Client: My target is the anaphase-promoting complex subunit 4 WD40 domain-containing protein from Emiliania huxleyi: MSSLRAFSPDGQQLAEAAPDGRLQLWDTGSSTLRQELARSSHLALRSTCVAWHGKSAAAALVAVGTDGGAVLLWDAARGELAHELRGHTQAVLDVAFDGADTLYSSGADKQVCCWSVSSGSLVHTFKAGKAAVHRLCLAPDGLHAALGGSAIRL

My starting binder is a 122-residue nanobody: QVQLVESGGGSVQPGGSLRLSCVVSGYTFGIEVMGWFRQVPGKGLEWVSGIYTGNGRTYYADSVKGRFTISQDNAKNTVYLQMNSLKPEDTAMYYCAARVYLPPLGGYSPYWGKGTQVTVSS

Backbone model:
């Protein structure tokens, strides 16, 4: 299931996507709200999924999928929108980071988009088949799993 | 800009052979692993084979073991997939993938080719 919550890699922060498109960053140790991120142009869009970047080298990036088809990539450390990723023509269903520079998104448009995190560019698109992909399951890094880092489950 | 370009696809009868090639360009610092995935229309993406470019270790999905061989060129920028004893079930779009090191970002990231079609039919 796509989640509206994601822990930072060190477990110290929780990103929570509110239904109205606001992104809340909580301090898990104190249970206090540290930051709320929004742009007025995005508050009409419902958040559908959220993922926190799993490597510290990418430094506090949070991806938020929206029902309008955009993926919002927030720099949580700076409190700024790093990229607005537009490629899906229908709601984003799931997002998942893979490695240092890659984000995948799946959409109700039956596509899986592959994005460069650093440039915000659409790098590649896969068709999801006859049904949309509701959950992106990525194999963790390992000898055999390194090439199978993207596993599409229906 | 890292780019992966596949070639060598085509149509072949069952029992035939094809050799796919994947050339990687635009990278600066290194590739950890390269490999092949395939997709049958209406199905998910299936991993086929991989090679760790540094030590040469190779890996295969059970469905292709013994029939397909992955190898790399001495120039280290090209990977091949030799496909023997092809079956109609091997019909798919074949994608090359690589994990490439990106020093400004401090890690490896996957890159994908656009694919090359393989069709096995009478």
């Amino acid at each position: 299931m796509s989640s509206l919550r994601a822990f930072s890699p060190d477990g110290q922060q929780l990103a929570e996507a509110a239904p109205d498109g606001r992104l809340q960053l909580w301090d898990t140790g104190s249970s206090t709200l540290r930051q709320e991120l929004a742009r007025s142009s995005h508050l009409a869009l419902r958040s559908t999924c959220v993922a926190w970047h799993g490597k510290s080298a990418a430094a506090a990036l949070v991806a938020v999928g929206t029902d309008g088809g955009a993926v919002l990539l927030w720099d949580a450390a700076r409190g700024e929108l790093a990229h607005e990723l537009r490629g899906h023509t229908q709601a984003v269903l799931d997002v998942a980071f893979d490695g240092a520079d890659t984000l995948y998104s799946s959409g109700a448009d039956k596509q899986v988009c592959c994005w460069s995190v650093s440039s915000g560019s659409l790098v590649h698109t896969f068709k999801a088949g006859k049904a949309a992909v509701h959950r992106l399951c990525l194999a963790p890094d390992g000898l055999h799993a390194a090439l199978g880092g993207s596993a599409i489950r229906l | 800009q890292v780019q992966l370009v596949e070639s060598g696809g085509g149509s072949v009868q069952p029992g035939g052979s094809l050799r796919l090639s994947c050339v990687v360009s635009g990278y600066t610092f290194g590739i950890e692993v390269m490999g092949w995935f395939r997709q049958v229309p209406g199905k998910g993406l299936e991993w086929v084979s991989g090679i760790y470019t540094g030590n040469g270790r190779t890996y295969y999905a059970d469905s292709v073991k013994g029939r397909f061989t992955i190898s790399q060129d001495n120039a280290k920028n090209t990977v091949y997939l030799q496909m023997n004893s092809l079956k109609p079930e091997d019909t798919a779009m074949y994608y090359c993938a690589a994990r490439v090191y990106l020093p400004p970002l401090g890690g490896y990231s996957p890159y994908w080719g656009k694919g090359t079609q393989v069709t096995v039919s009478s």

What is the site like?

Consultant: The target's strands offer acidic Asp98, polar Thr102 and the rings of Tyr104, His124 and Phe126. Its loops add Ala100, Asp101, Ser118, Asp141 and the hydrophobic Ile152 and Leu154. The starting nanobody has no reliable placement on the target. All structures and effects here come from a prediction model, with no binding measured. Numbering is sequential along each chain and follows no antibody scheme.

Client: Would p.Pro110His be expected to raise or lower binding relative to the start?

Consultant: Lower it, most likely. A rigid proline in the binder's CDR3 loop becomes a larger, polar histidine. Neither version is placed reliably, so contacts cannot explain the drop. We keep the start.

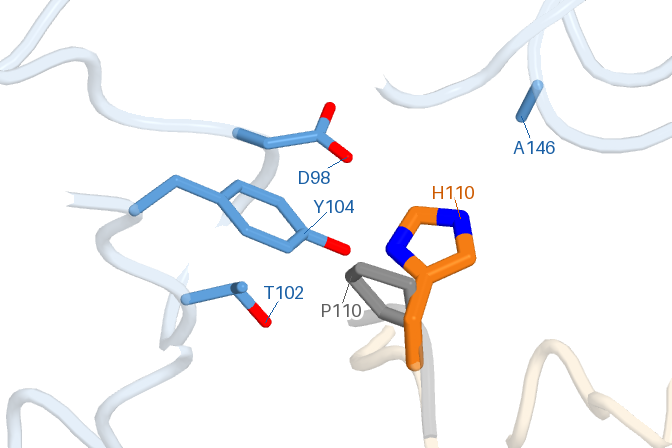
The binder's p.Pro110His is shown with the old side chain gray, the new one orange, and target Asp98, Thr102 and Tyr104 blue. The close-ups each come from a single predicted structure, whose polar contacts are dashed; the discussion ignores those that don't recur across predictions.

Client: What's the likely effect of p.Leu102Tyr?

Consultant: Likely a gain in binding. The nanobody now takes a definite position, with its CDR3 Tyr102 resting against target Asp101 and Ser118 and hydrogen bonding to that serine. Tyrosine's ring and hydroxyl probably suit this polar patch better than leucine's plain hydrocarbon. This mutant becomes the best design so far.

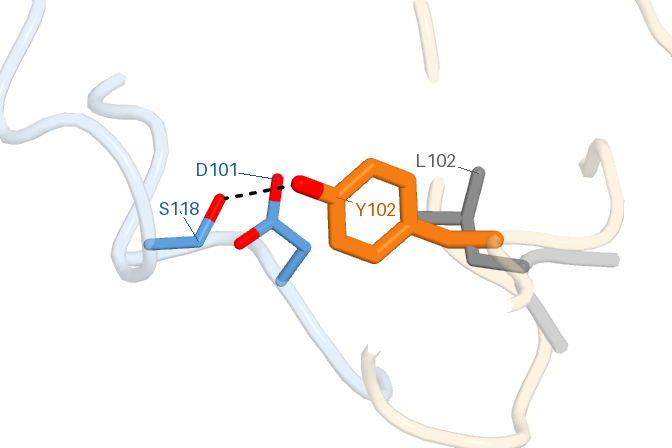
The mutation p.Leu102Tyr appears beside target Asp101 and Ser118.

Client: Give a verdict on p.Ser109Lys + p.Pro110Arg: tighter, looser, or same binding?

Consultant: Much looser, by prediction. In CDR3, Ser109 hydrogen bonds to the backbone of target Ala100 and Asp101, while Pro110 lies against target Asp98 and Thr102. The mutant has no dependable placement. Long, positive side chains may fit poorly here despite the nearby acids, but neither mutation can be blamed separately. Both are dropped.

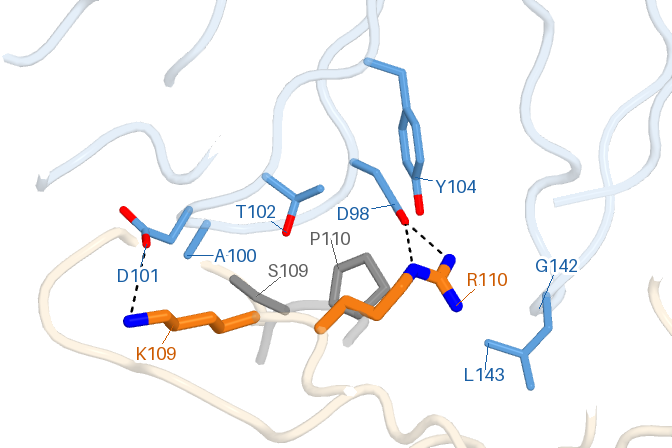
The pair p.Ser109Lys + p.Pro110Arg is drawn with target Asp98, Ala100, Asp101 and Thr102.

Client: Against the best design so far, should p.Tyr111Trp raise or lower binding?

Consultant: Lower it sharply, most likely. The binder's Tyr111, in CDR3, has no lasting target contact, yet the larger tryptophan leaves the nanobody's position uncertain. The contacts don't explain this. Tyrosine stays.

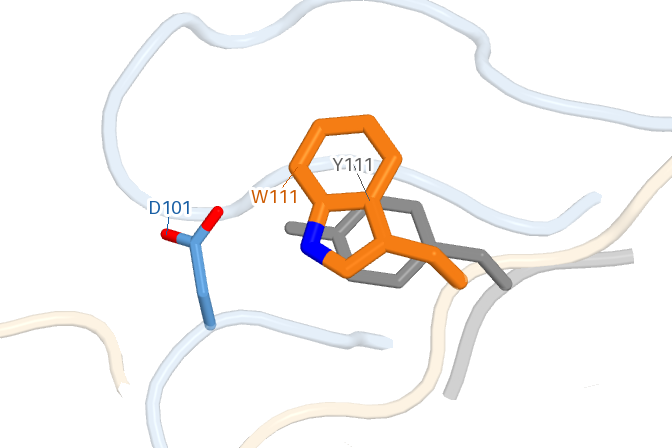
The mutation p.Tyr111Trp is shown with target Asp101.

Client: What would p.Val33Ile + p.Pro110Arg probably do?

Consultant: Likely cause a large loss in binding. The binder's Val33, in CDR1, makes no consistent contact, whereas its Pro110 sits against target Asp98 and Thr102. The mutant cannot be placed with confidence. Losing the compact proline is a plausible cause, although the bulkier isoleucine could contribute. Neither is kept.

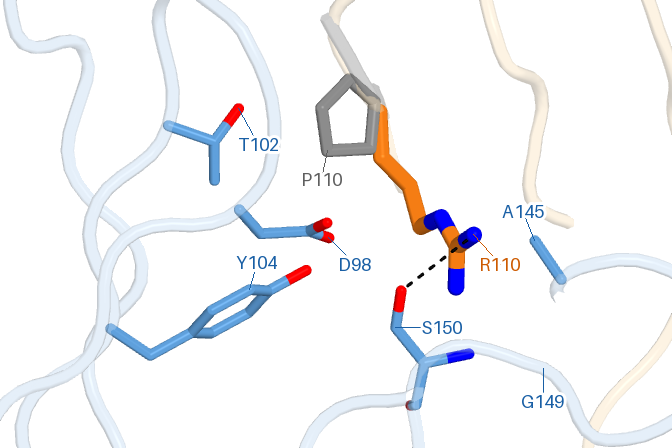
The p.Pro110Arg mutation appears with target Asp98, Thr102 and Tyr104.

Client: Tighter, looser, or the same with p.Gly107Leu + p.Tyr111Trp?

Consultant: Predicted to be much looser. In CDR3, Gly107 only grazes target Ala100 and Tyr111 has no regular partner, yet the mutant has no settled position. Since p.Tyr111Trp alone already does comparable harm, this says little about the leucine. Both are discarded.

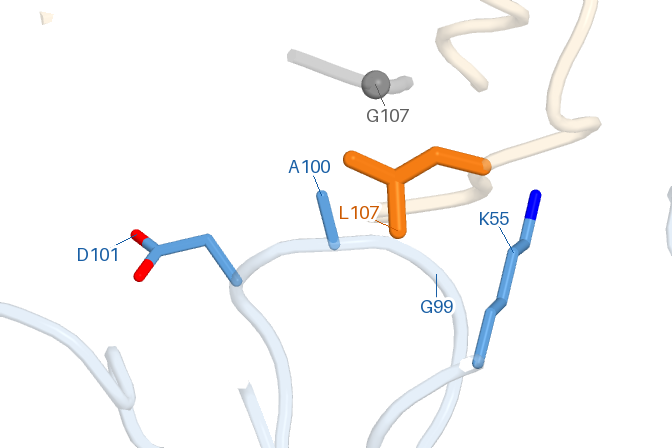
The p.Gly107Leu mutation is overlaid on the earlier design's pose, with target Gly99, Ala100 and Asp101.

Client: Would you expect p.Tyr111Glu to raise or lower binding?

Consultant: Lower it greatly, most likely. The nanobody again loses its defined placement. Both a larger aromatic and an acid fare badly at a position with no persistent target contact, so I infer that the binder's Tyr111 may support the shape of CDR3. It is retained.

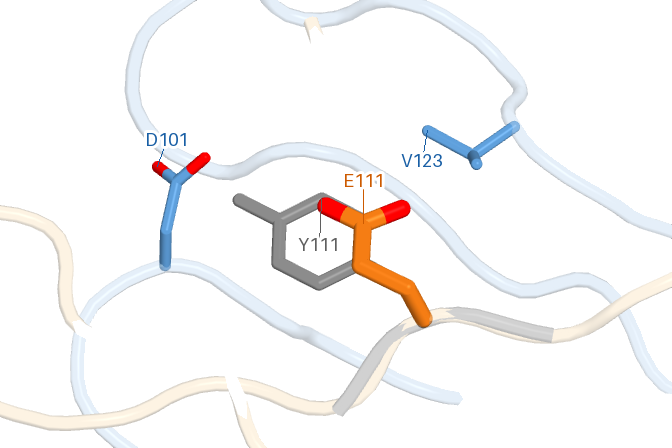
The mutation p.Tyr111Glu is laid onto the earlier design's pose, with target Asp101 and Val123.

Client: What's the likely effect of p.Gly107Ile?

Consultant: Likely a large loss in binding. The binder's Gly107 brushes target Ala100, and with isoleucine no reliable complex emerges. A branched side chain may crowd the loop or prevent a backbone turn that glycine allows. Glycine stays.

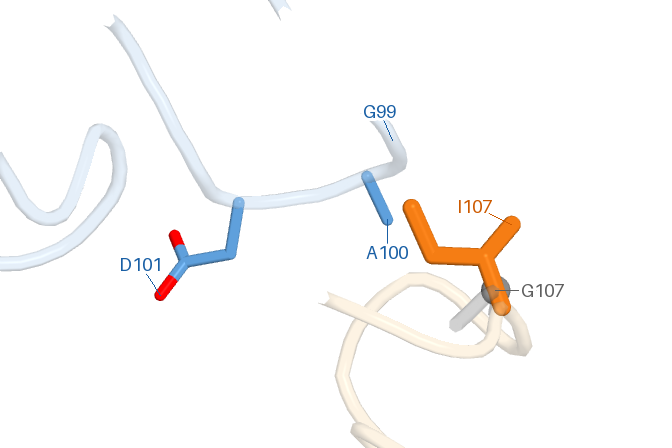
The mutation p.Gly107Ile is superimposed on the earlier design's pose, with target Gly99, Ala100 and Asp101.

Client: What's your verdict on p.Tyr59Arg + p.Leu105Arg?

Consultant: Tighter, as modelled. In CDR3, Leu105 rests on target Ala100 and Asp101. Arg105 keeps those contacts, reaches target Val117 and hydrogen bonds to the backbone of Ala100. The nanobody also shifts, bringing its Val33 and Trp47 against target Leu154. Binder position 59, in CDR2, has no steady partner before or after.

Arginine's ability to pack with its stem and donate hydrogen bonds with its tip may explain the gain at 105, but the mutations are not separated. Both join Tyr102 in the best design so far.

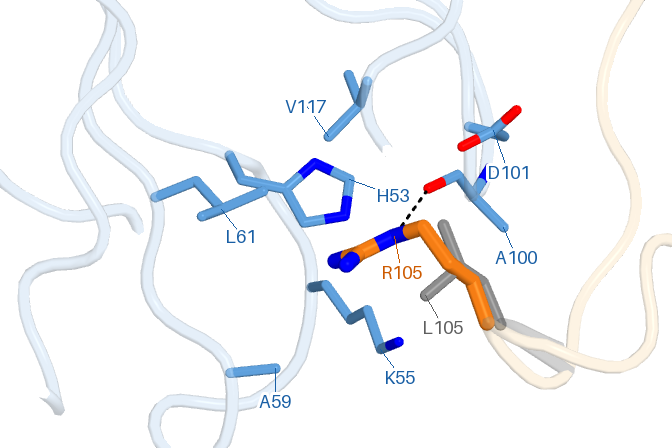
The p.Leu105Arg mutation is shown with target His53, Ala100, Asp101 and Val117.

Client: Should p.Tyr102Leu + p.Arg105Leu raise or lower binding?

Consultant: Lower it steeply, most likely. The binder's Leu102 loses target Ser118 and hardly reaches Asp101. Its Leu105 still meets target Ala100 and Asp101, but without the hydrogen bond or the Val117 contact. Binder Trp47 and Arg99 also lose their packing on target Leu154 and Leu143, respectively. A new salt bridge from binder Arg59 to target Asp141 evidently does not compensate. Tyr102 and Arg105 remain.

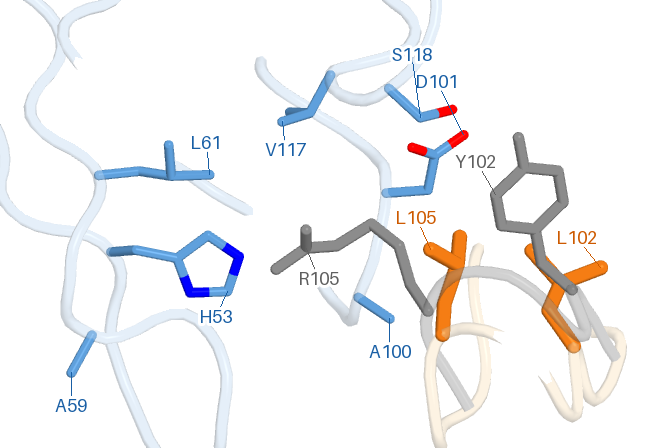
The pair p.Tyr102Leu + p.Arg105Leu appears with target Ala100, Asp101, Val117 and Ser118.

Client: What effect would you expect from p.Gly50Arg + p.Tyr52Phe?

Consultant: Likely no real change in binding. Both original CDR2 residues just skim target Leu154. Arg50 forms a salt bridge with target Asp141, while Phe52 has no stable contact. Meanwhile, binder Trp47 leaves target Leu154, binder Arg99 loses its hydrogen bond to the backbone of target Gly142, and binder Arg105 leaves target Val117. The gain and losses may cancel, and the pair is not carried forward.

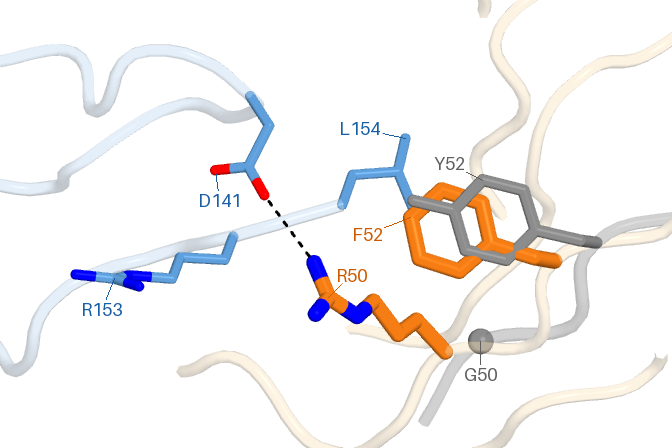
The pair p.Gly50Arg + p.Tyr52Phe is drawn with target Asp141, Arg153 and Leu154.

Client: Is binding tighter, looser, or the same with p.Arg99Tyr?

Consultant: Much looser, the prediction says. The binder's Arg99, in CDR3, forms a salt bridge with target Asp98, hydrogen bonds to the backbone of target Gly142 and Leu143, and leans on that leucine. Tyrosine leaves the placement unresolved, probably because a neutral ring cannot reproduce that network. Arginine stays.

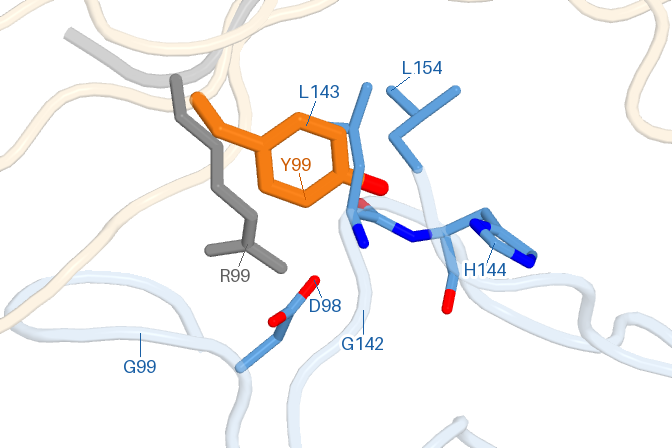
The mutation p.Arg99Tyr is overlaid on the earlier design's pose, with target Asp98, Gly142 and Leu143.

Client: Would p.Arg99Asn be expected to raise or lower binding?

Consultant: Lower it greatly, most likely. This mutant also lacks a trustworthy placement and is dropped. Asparagine can donate hydrogen bonds, but it is short and uncharged. Together, the two replacements suggest that arginine's charge and reach toward target Asp98 matter.

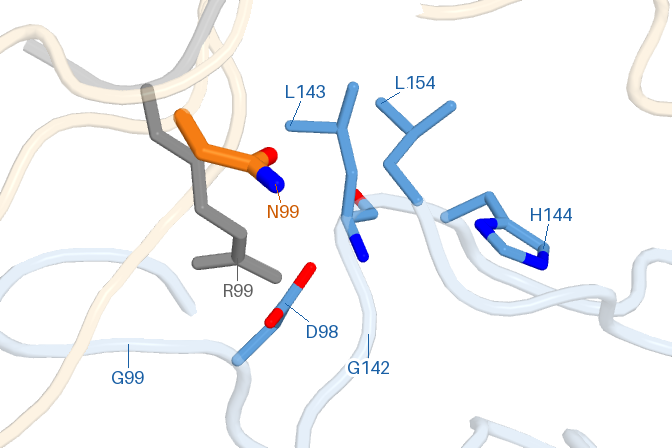
The mutation p.Arg99Asn is laid onto the earlier design's pose, with target Asp98, Gly142 and Leu143.

Client: What's the likely effect of p.Gly50Asn + p.Pro110Phe?

Consultant: Likely a large loss in binding. Binder Gly50 lightly touches target Leu154, and binder Pro110 fits against target Asp98 and Thr102. The mutant finds no convincing position and is set aside. Either mutation could be responsible, though every mutant lacking Pro110 fares worse, which suggests its small, rigid ring matters.

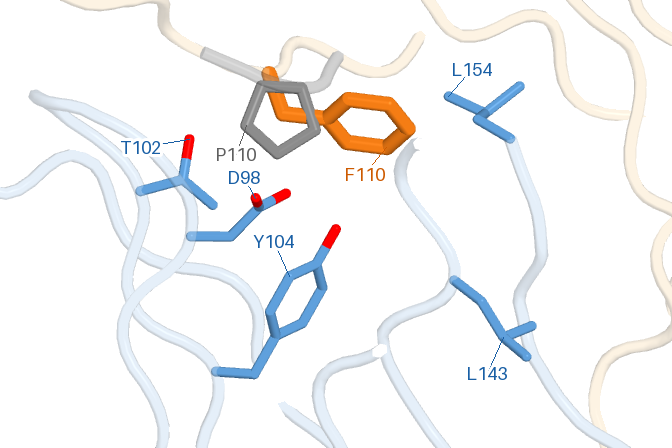
The p.Pro110Phe mutation appears with target Asp98, Thr102 and Tyr104.

Client: Give a verdict on p.Ser109Asn: tighter, looser, or the same?

Consultant: Much tighter, by prediction. The binder's Ser109 hydrogen bonds to the backbone of target Ala100 and Asp101 and lies against Asp101. Asn109 keeps the Asp101 contacts and trades the Ala100 bond for bonds to both the backbone and side chain of target Thr102. Its longer amide probably reaches polar groups that serine cannot.

Nearby, binder Tyr102 gains packing on target Ala100 and loses it on Ser118, though that hydrogen bond remains, and binder Arg105 leaves target Val117. The mutation is kept.

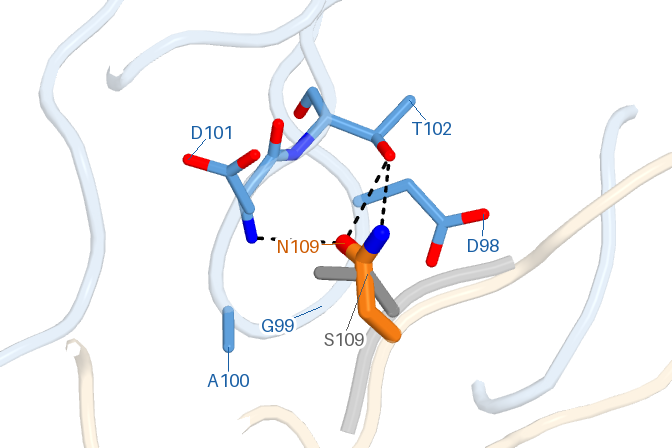
The mutation p.Ser109Asn is shown with target Ala100, Asp101 and Thr102.

Client: Which design is best overall?

Consultant: The one carrying p.Tyr59Arg + p.Leu102Tyr + p.Leu105Arg + p.Ser109Asn: QVQLVESGGGSVQPGGSLRLSCVVSGYTFGIEVMGWFRQVPGKGLEWVSGIYTGNGRTRYADSVKGRFTISQDNAKNTVYLQMNSLKPEDTAMYYCAARVYYPPRGGYNPYWGKGTQVTVSS

It has a confidently modelled interface and is predicted to bind far better than the start.

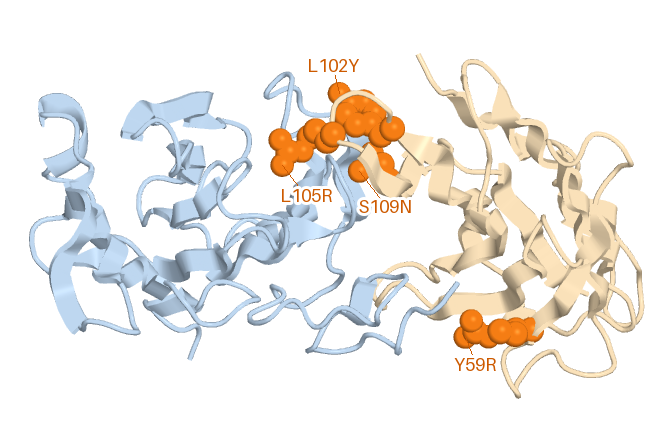
The whole final complex shows the target in pale blue and the binder in pale orange, with side chains that differ from the start as orange spheres.

Client: What does this target want from a binder?

Consultant: The predictions favor a CDR3 that combines packing with hydrogen bonds along target Asp98 to Thr102. On the binder, that means a long, positive Arg99 for target Asp98, a hydroxyl-bearing Tyr102 for target Ser118, an amide at Asn109 for target Asp101 and Thr102, and a compact Pro110. Binder Arg105 bonds to target His53 and the Ala100 backbone, though its benefit is never isolated.

The binder's framework supplies a largely hydrophobic surface, untested by mutation. Its Phe37, Leu45 and Trp47 cover target Ile152 to Leu154, while its Tyr95 and Trp112 meet target His124 and Phe126. Trp112 also hydrogen bonds to target Tyr104.

The predictions argue against neutral replacements for binder Arg99, bulk at Gly107 or Pro110, and replacing Tyr111 just because it lacks contacts. Nor do they favor adding positive charge merely because acids are nearby, since neither mutant that gains a salt bridge to target Asp141 comes out ahead.